User: My target is the phage head closure protein from Latilactobacillus: MQKQVRYSPSDFNNVFWFGAFESKVNPNTGVSVSTFSKKEKMHYKAQRKTINQRYALVGTALENTSIIVIRHSKLSDLYQYLKIADKTYKIIDCSIDDSNNYMTYDFLTIKESKGVN

My starting nanobody is: QVQLVESGGGLVQPGGSLRLSCAASGFTLNTRLMGWFRQDPGKEREFVAALSQNLGLTAYADSVKGRFTISRDNAKNTLYLQMNNPKPEDTAVYYCARARTIPNYPLEENYRYWGQGTQVTVSS

Co-folded model of the target and the binder:
């Protein structure tokens, strides 16, 4: 067996926030506005190689998507959106790699989203 | 705590219809690949159908194509299997499951969480 590829703790040096869109009504106009609310901070590693290497069977639905990697977290079960810097992303798929005896990783496939309605 | 609970099984006549439900808790269905499997006593589980809503993926075993439909209701966080025109060979315990990864959607070992199953019996 060749040595397994492992991530080191320092590979997870980028930051994002899990969160959700919340509807708030402007009391003066009565108009509802959807605003992203940051909930949980996470560290991630960007995966810039082709998504096709990971999801070869998934057709064109993956165009304009990115993959980020985190150490396994139950928070991946709870959130549908995340924010990196000033951009908000919808979580398209959450997959898990538990083939490594030392650490389980979540692979989040994300697509930029401007909000809900 | 991830949980999957199947319901809606029972006795059905050939040519009839039955809808199975899988209530999910502890996670949101639409970010995960979900599957239905079935099993006869003494045999390995057999792939029936898979769904990833956000990726627009639906897949069926050849034996059920055109007869079964996988779907979900996000408001209820519930997965469905609509069984139209069932045959005696569709008799099995049906399981709802959540996958690890998408490329391996028909493989039983790709599924990390399983329900307890619901019996479907198609009268001969």
């Amino acid at each position: 067996m060749q040595k397994q590829v492992r991530y080191s703790p320092s590979d997870f040096n980028n930051v994002f926030w899990f969160g959700a869109f919340e509807s708030k009504v402007n009391p003066n106009t009565g108009v509802s506005v959807s605003t992203f609310s940051k909930k949980e901070k996470m560290h991630y590693k960007a995966q810039r190689k082709t998504i096709n290497q990971r999801y070869a069977l998934v057709g064109t639905a993956l165009e304009n998507t990115s993959i980020i990697v985190i150490r396994h977290s139950k928070l991946s079960d709870l959130y549908q959106y995340l924010k990196i810097a000033d951009k908000t992303y919808k979580i398209i798929d959450c997959s898990i790699d538990d083939s490594n005896n030392y650490m389980t990783y979540d692979f989040l496939t994300i697509k930029e989203s401007k909000g809900v309605n | 705590q991830v949980q999957l609970v199947e319901s809606g099984g029972g006795l059905v006549q050939p040519g009839g219809s039955l809808r199975l439900s899988c209530a999910a808790s502890g996670f949101t269905l639409n970010t995960r690949l979900m599957g239905w499997f079935r099993q006869d006593p003494g045999k390995e589980r057999e792939f029936v159908a898979a769904l990833s809503q956000n990726l627009g993926l639906t897949a069926y075993a050849d034996s059920v194509k055109g007869r079964f439909t996988i779907s979900r209701d996000n408001a209820k966080n519930t997965l469905y299997l609509q069984m139209n025109n069932p045959k005696p060979e569709d008799t099995a315990v049906y399981y709802c499951a959540r996958a690890r990864t998408i490329p391996n959607y028909p493989l039983e070992e790709n599924y990390r969480y399983w329900g307890q199953g619901t019996q479907v019996t198609v009268s001969s």

How does it sit?

Advisor: All structures and outcomes here are computed, with no experimental test. Numbering is sequential along each chain, not by antibody convention.

The binder's Thr28, Thr31 and Arg100 form backbone hydrogen bonds with target Asp77, Cys94 and Ile96, respectively. Its Arg32 and Arg98 form salt bridges with target Asp77, and its Arg100 with target Asp98. In CDR2, Asn54 and Leu55 rest against target Ile92.

User: Weaker or stronger: the binder with T31I+S52H?

Advisor: Stronger, as predicted, making it the incumbent, the best design so far and the base for the next step. In CDR1, Ile31 keeps threonine's contacts with target Ile91 and Cys94. In CDR2, His52 packs against and hydrogen-bonds to target Asp93, where serine had no stable partner. That may outweigh hydrogen bonds lost to target Ser76, Asp77 and Gln80, though neither swap is tried alone.

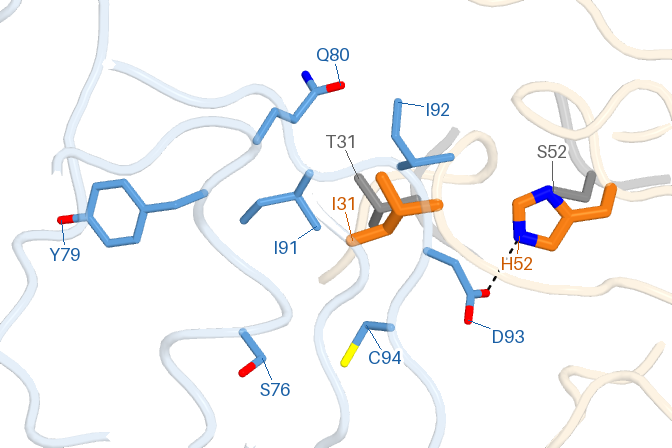
T31I+S52H near target Ile91, Asp93 and Cys94, with old side chains gray, new ones orange and target residues blue. Dashes in these pictures mark polar contacts in a single prediction; the text follows the consensus of the predictions, so the two can differ.

User: What is your best estimate of how I31E+R32Y affects binding?

Advisor: It weakens it greatly, by this estimate. The incumbent's Ile31 touches target Ile91, and its Arg32 pairs with target Asp77. The variant cannot be placed reliably, so a poor charge match with this acidic site is only an inference.

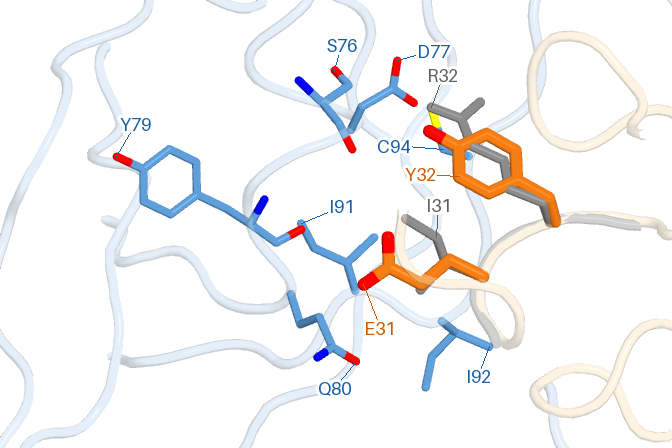
I31E+R32Y laid onto the earlier design's pose, near target Asp77 and Ile91.

User: Is R98K+R100S worth synthesizing for tighter binding?

Advisor: No, it is predicted to bind far worse. These CDR3 arginines pair with target Asp77 and Asp98. Lysine keeps the charge with less reach and serine drops it, which may undermine those pairings, but no dependable pose emerges.

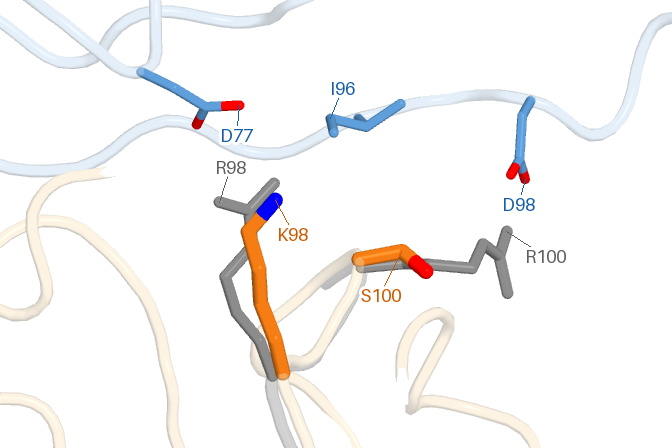
R98K+R100S near target Asp77, Ile96 and Asp98.

User: Does R32L+R112P improve recognition of the target?

Advisor: No, predicted recognition worsens sharply. The swaps remove arginines that pair with target Asp77 and Asp98, and proline may also distort CDR3. Where the variant sits is uncertain.

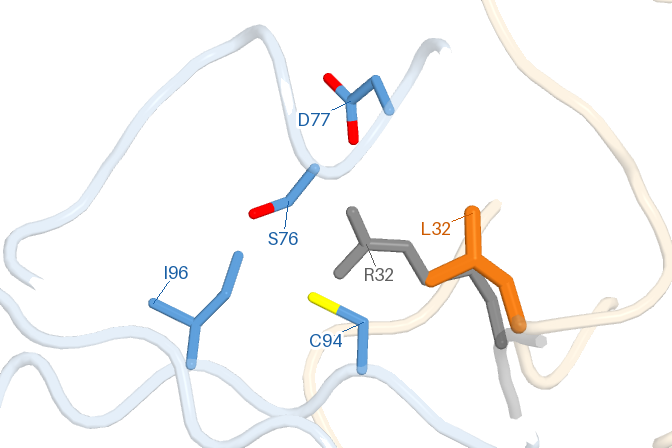
R32L near target Asp77 and Cys94.

User: Should I prioritize R32D+N54V?

Advisor: No, expected binding falls steeply. Binder Asp32 could repel target Asp77, and valine cannot make asparagine's side-chain hydrogen bonds to the backbone of target Ile91 and Ile92. Without a reliable pose, both explanations are tentative.

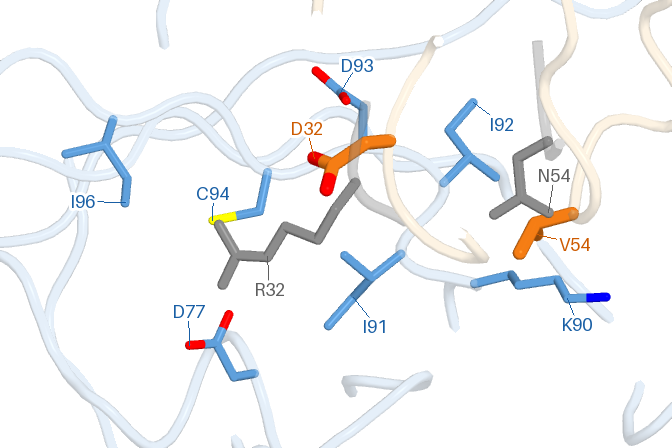
R32D+N54V near target Asp77, Ile91 and Ile92.

User: Weaker or stronger with R32I+I102Y?

Advisor: Weaker, in the prediction. Binder Ile32 still touches target Cys94 but loses arginine's hydrogen bond and salt bridge. In CDR3, Tyr102 lies against target Asp93 as isoleucine did. A new hydrogen bond from binder Thr101 to target Ser95 apparently does not compensate.

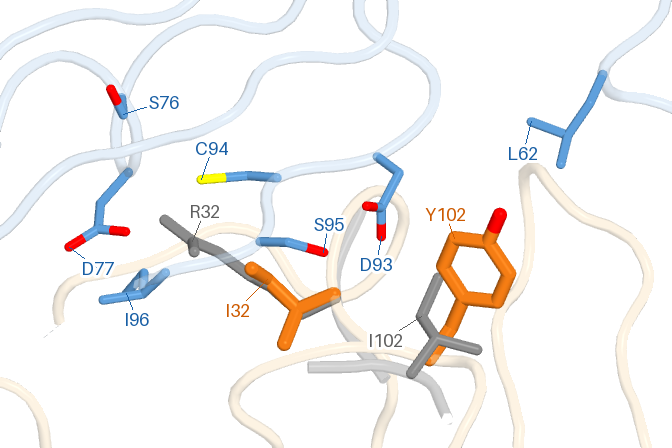
R32I+I102Y near target Asp77, Asp93 and Cys94.

User: Would you estimate that T28I+A99G strengthens, weakens or preserves binding?

Advisor: Strengthens, by this estimate, and it becomes the incumbent. Binder Thr28 touched only target Gln80; Ile28 also reaches target Leu78 and Tyr79 and restores the backbone bond to Asp77. The larger nonpolar side chain plausibly seats CDR1 better. Binder position 99 makes no lasting contact either way, although glycine could help indirectly.

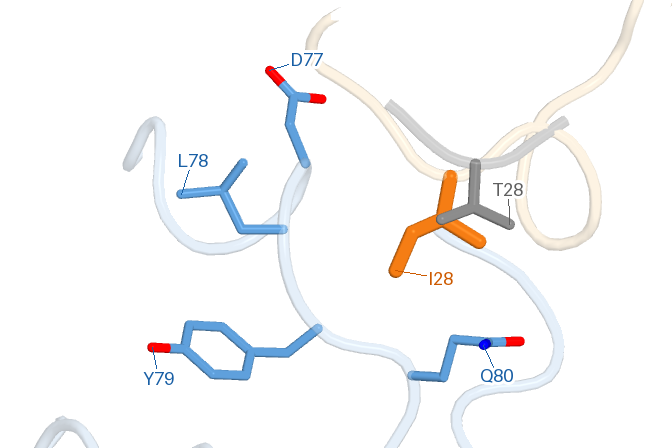
T28I near target Asp77, Leu78, Tyr79 and Gln80.

User: Is I28T+N54L worth making?

Advisor: No, it is expected to bind worse. Returning to threonine undoes the contacts just gained. Binder Leu54 still meets target Ile92, but lacks the amide that hydrogen-bonded to that strand's backbone. Either loss could matter.

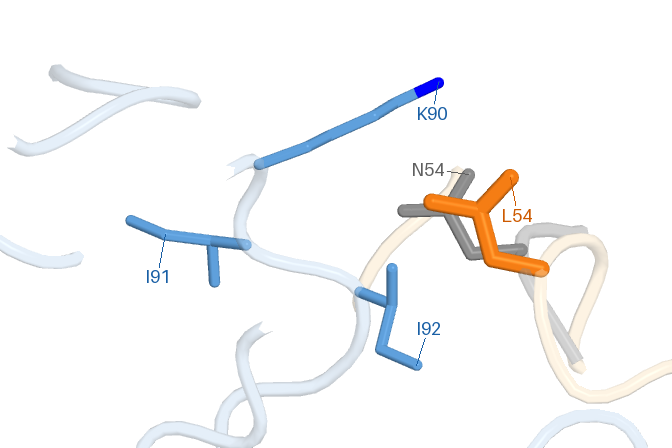
N54L near target Lys90, Ile91 and Ile92.

User: Does R32S+T101Y confer better recognition?

Advisor: No, modelled recognition is far worse. Binder Ser32 loses arginine's hold on target Asp77 and Cys94, presumably being too short. Binder Tyr101 finds no stable partner where threonine grazed target Ser95 and Ile96.

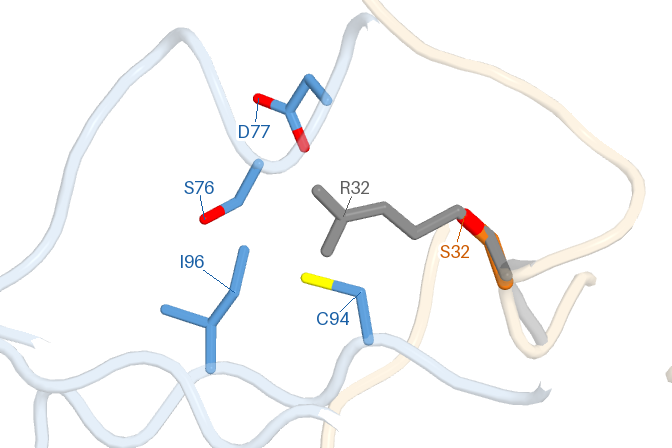
R32S near target Asp77 and Cys94.

User: Should H52N+N54S be a priority?

Advisor: No, predicted binding drops sharply. Binder Asn52 keeps a hydrogen bond to target Asp93 but loses the ring's packing. Binder Ser54 touches target Ile92 without asparagine's bonds to the backbone. Polarity alone seems insufficient without the reach and shape.

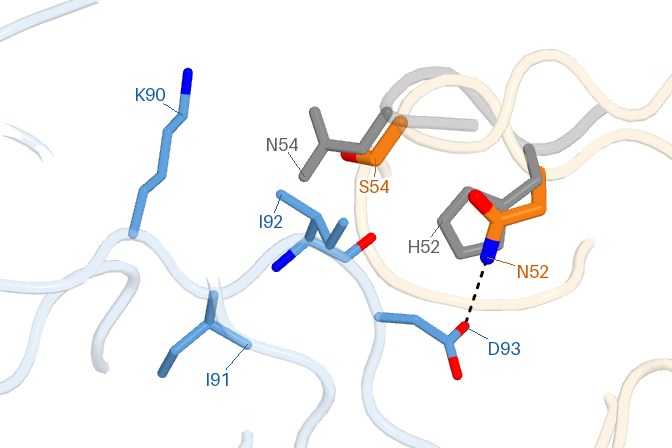
H52N+N54S near target Ile91, Ile92 and Asp93.

User: Weaker or stronger: N104G+R112N?

Advisor: Stronger, as computed, so this is the new incumbent. Binder position 104 has no stable contact before or after, while Asn112 gives up a salt bridge to target Asp98 and only brushes Ile96. These CDR3 contacts do not explain the gain.

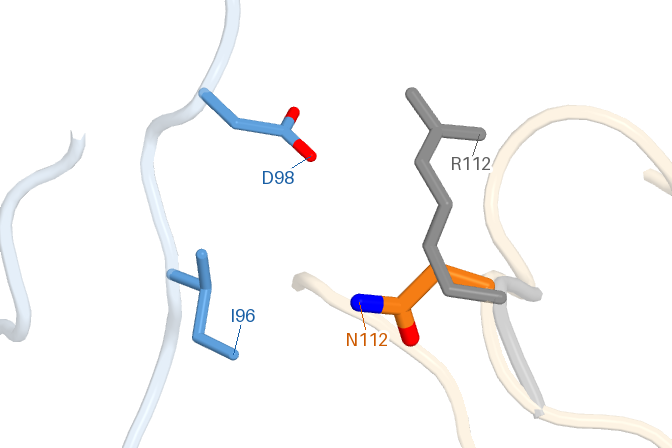
R112N near target Ile96 and Asp98.

User: What is your estimate for R32T+I102L?

Advisor: Binding weakens greatly, by this estimate. Binder Thr32 only skims target Cys94, losing arginine's bonds to target Ser76, Asp77 and Cys94. Binder Leu102, though the same size as isoleucine, loses contact with target Asp93.

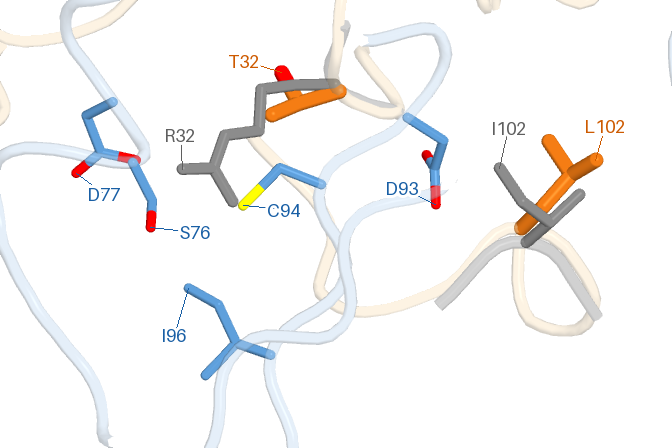
R32T+I102L near target Asp77, Asp93 and Cys94.

User: Is H52Y+I102V worth synthesizing?

Advisor: No, it is predicted to bind much worse. Both original residues press against target Asp93. Tyrosine may be too bulky and valine too short, but the variant's placement is too uncertain to tell.

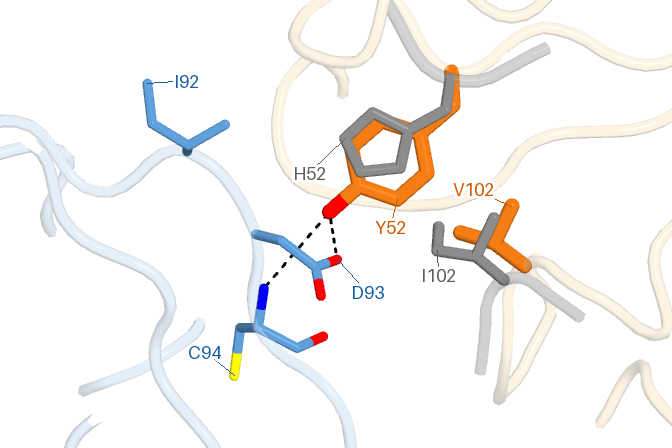
H52Y+I102V near target Ile92, Asp93 and Cys94.

User: Does I28S+R100E improve recognition?

Advisor: No, computed recognition worsens greatly. Binder Ser28 hydrogen-bonds to target Gln80 but loses Asp77, Leu78 and Tyr79. Binder Glu100 keeps the backbone bond to target Ile96, yet puts a negative charge beside target Asp98, probably turning attraction into repulsion.

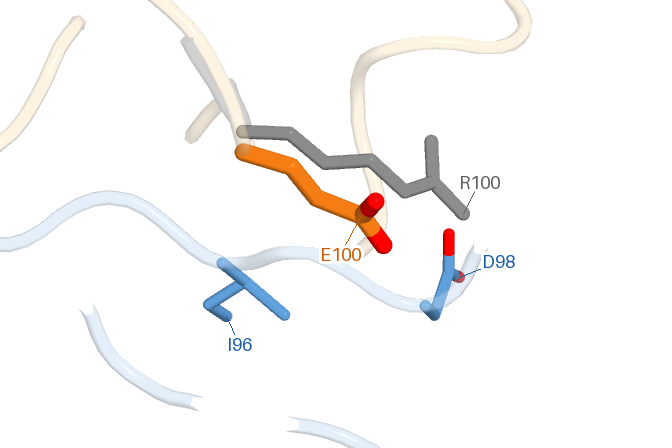
R100E near target Ile96 and Asp98.

User: Should I prioritize I31P+L55N?

Advisor: No, expected binding falls a long way. The incumbent's Ile31 bonds through its backbone to target Cys94, and its Leu55 lies against target Leu62 and Ile92. Proline constrains the backbone and lacks an amide hydrogen, while asparagine is polar, so both contacts may suffer. No trustworthy pose confirms this.

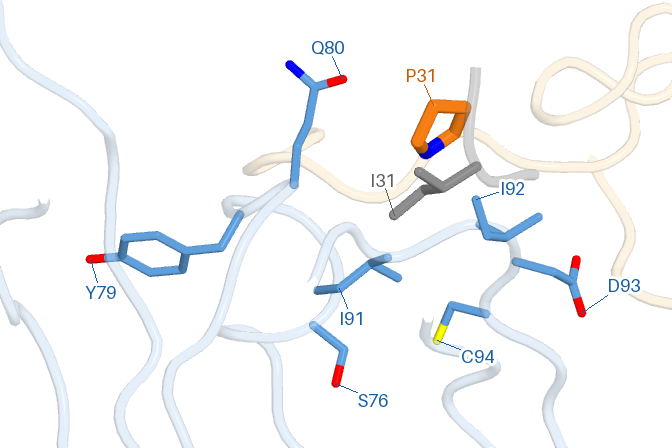
I31P laid onto the earlier design's pose, near target Ile91, Ile92 and Cys94.

User: Weaker or stronger with R32F+I102Q?

Advisor: Neither: predicted binding is about the same, and the incumbent stays. Binder Phe32 replaces arginine's polar bonds with packing against target Asp77 and Cys94. Binder Gln102 leaves target Asp93, which binder Leu55 now touches. The ring may compensate, suggesting this salt bridge is not indispensable.

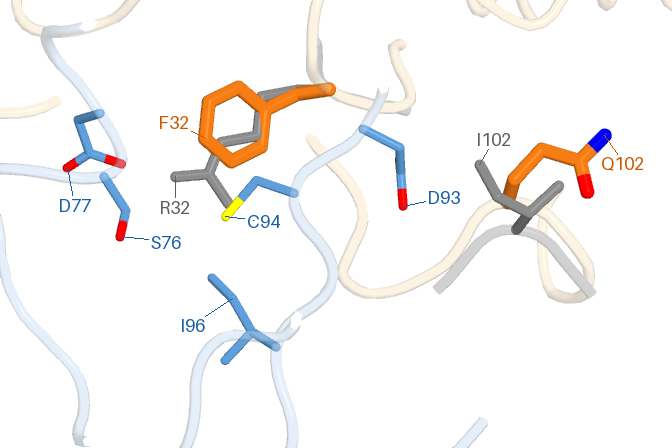
R32F+I102Q near target Asp77, Asp93 and Cys94.

User: Would F27W+I28R strengthen, weaken or preserve binding?

Advisor: Weaken it substantially, by this estimate. Binder Trp27 meets target Asp77 as phenylalanine did, but binder Arg28 retains only target Gln80. The hydrogen bond from binder Arg32 to target Ser76 also goes, suggesting a less snug CDR1.

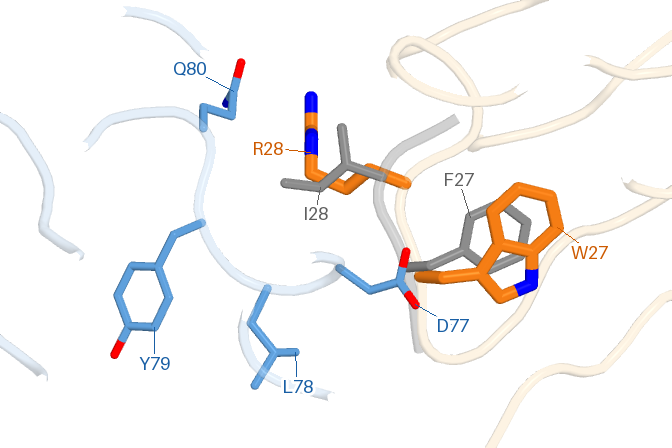
F27W+I28R near target Asp77, Leu78, Tyr79 and Gln80.

User: Is R32S+H52M worth making for tighter binding?

Advisor: No, modelled binding is far worse. Serine lacks arginine's charge and reach toward target Asp77, and methionine cannot replace histidine's hydrogen bond to target Asp93. Those are plausible causes, though no reliable pose is found.

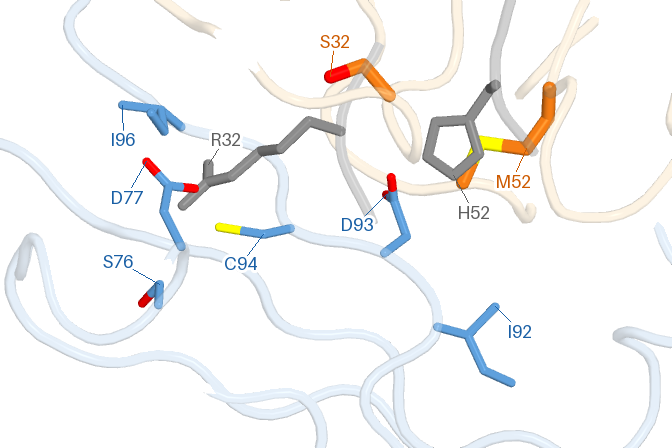
R32S+H52M near target Asp77, Asp93 and Cys94.

User: Which design is best overall?

Advisor: The incumbent carrying T28I+T31I+S52H+A99G+N104G+R112N is predicted to bind far better than the start, with a confidently modelled interface. Its sequence is: QVQLVESGGGLVQPGGSLRLSCAASGFILNIRLMGWFRQDPGKEREFVAALHQNLGLTAYADSVKGRFTISRDNAKNTLYLQMNNPKPEDTAVYYCARGRTIPGYPLEENYNYWGQGTQVTVSS

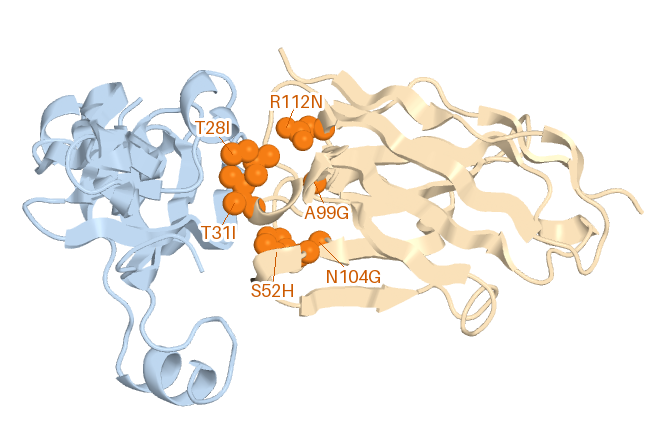
The final complex, with the target pale blue, the binder pale orange and side chains that differ from the start as orange spheres.

User: What does this target want from a binder?

Advisor: The predictions favor backbone pairing with target Asp77, Cys94 and Ile96, supported by nonpolar packing: binder Ile28 against target Leu78 through Gln80, and binder Ile31 and Leu55 around target Ile92. They also favor well-fitted hydrogen bonding, from binder His52 to target Asp93 and from binder Asn54 to the neighboring strand backbone.

Binder arginines at 32, 98 and 100 suit target Asp77 and Asp98, although phenylalanine at 32 is tolerated alongside Gln102, and binder Arg112 is dispensable alongside Gly104. Because every step pairs two swaps, individual preferences remain inferences. On the binder, the predictions argue against acidic residues facing those aspartates, small or aliphatic side chains at 32, polar ones at 28, proline at 31, and replacing His52 or Asn54.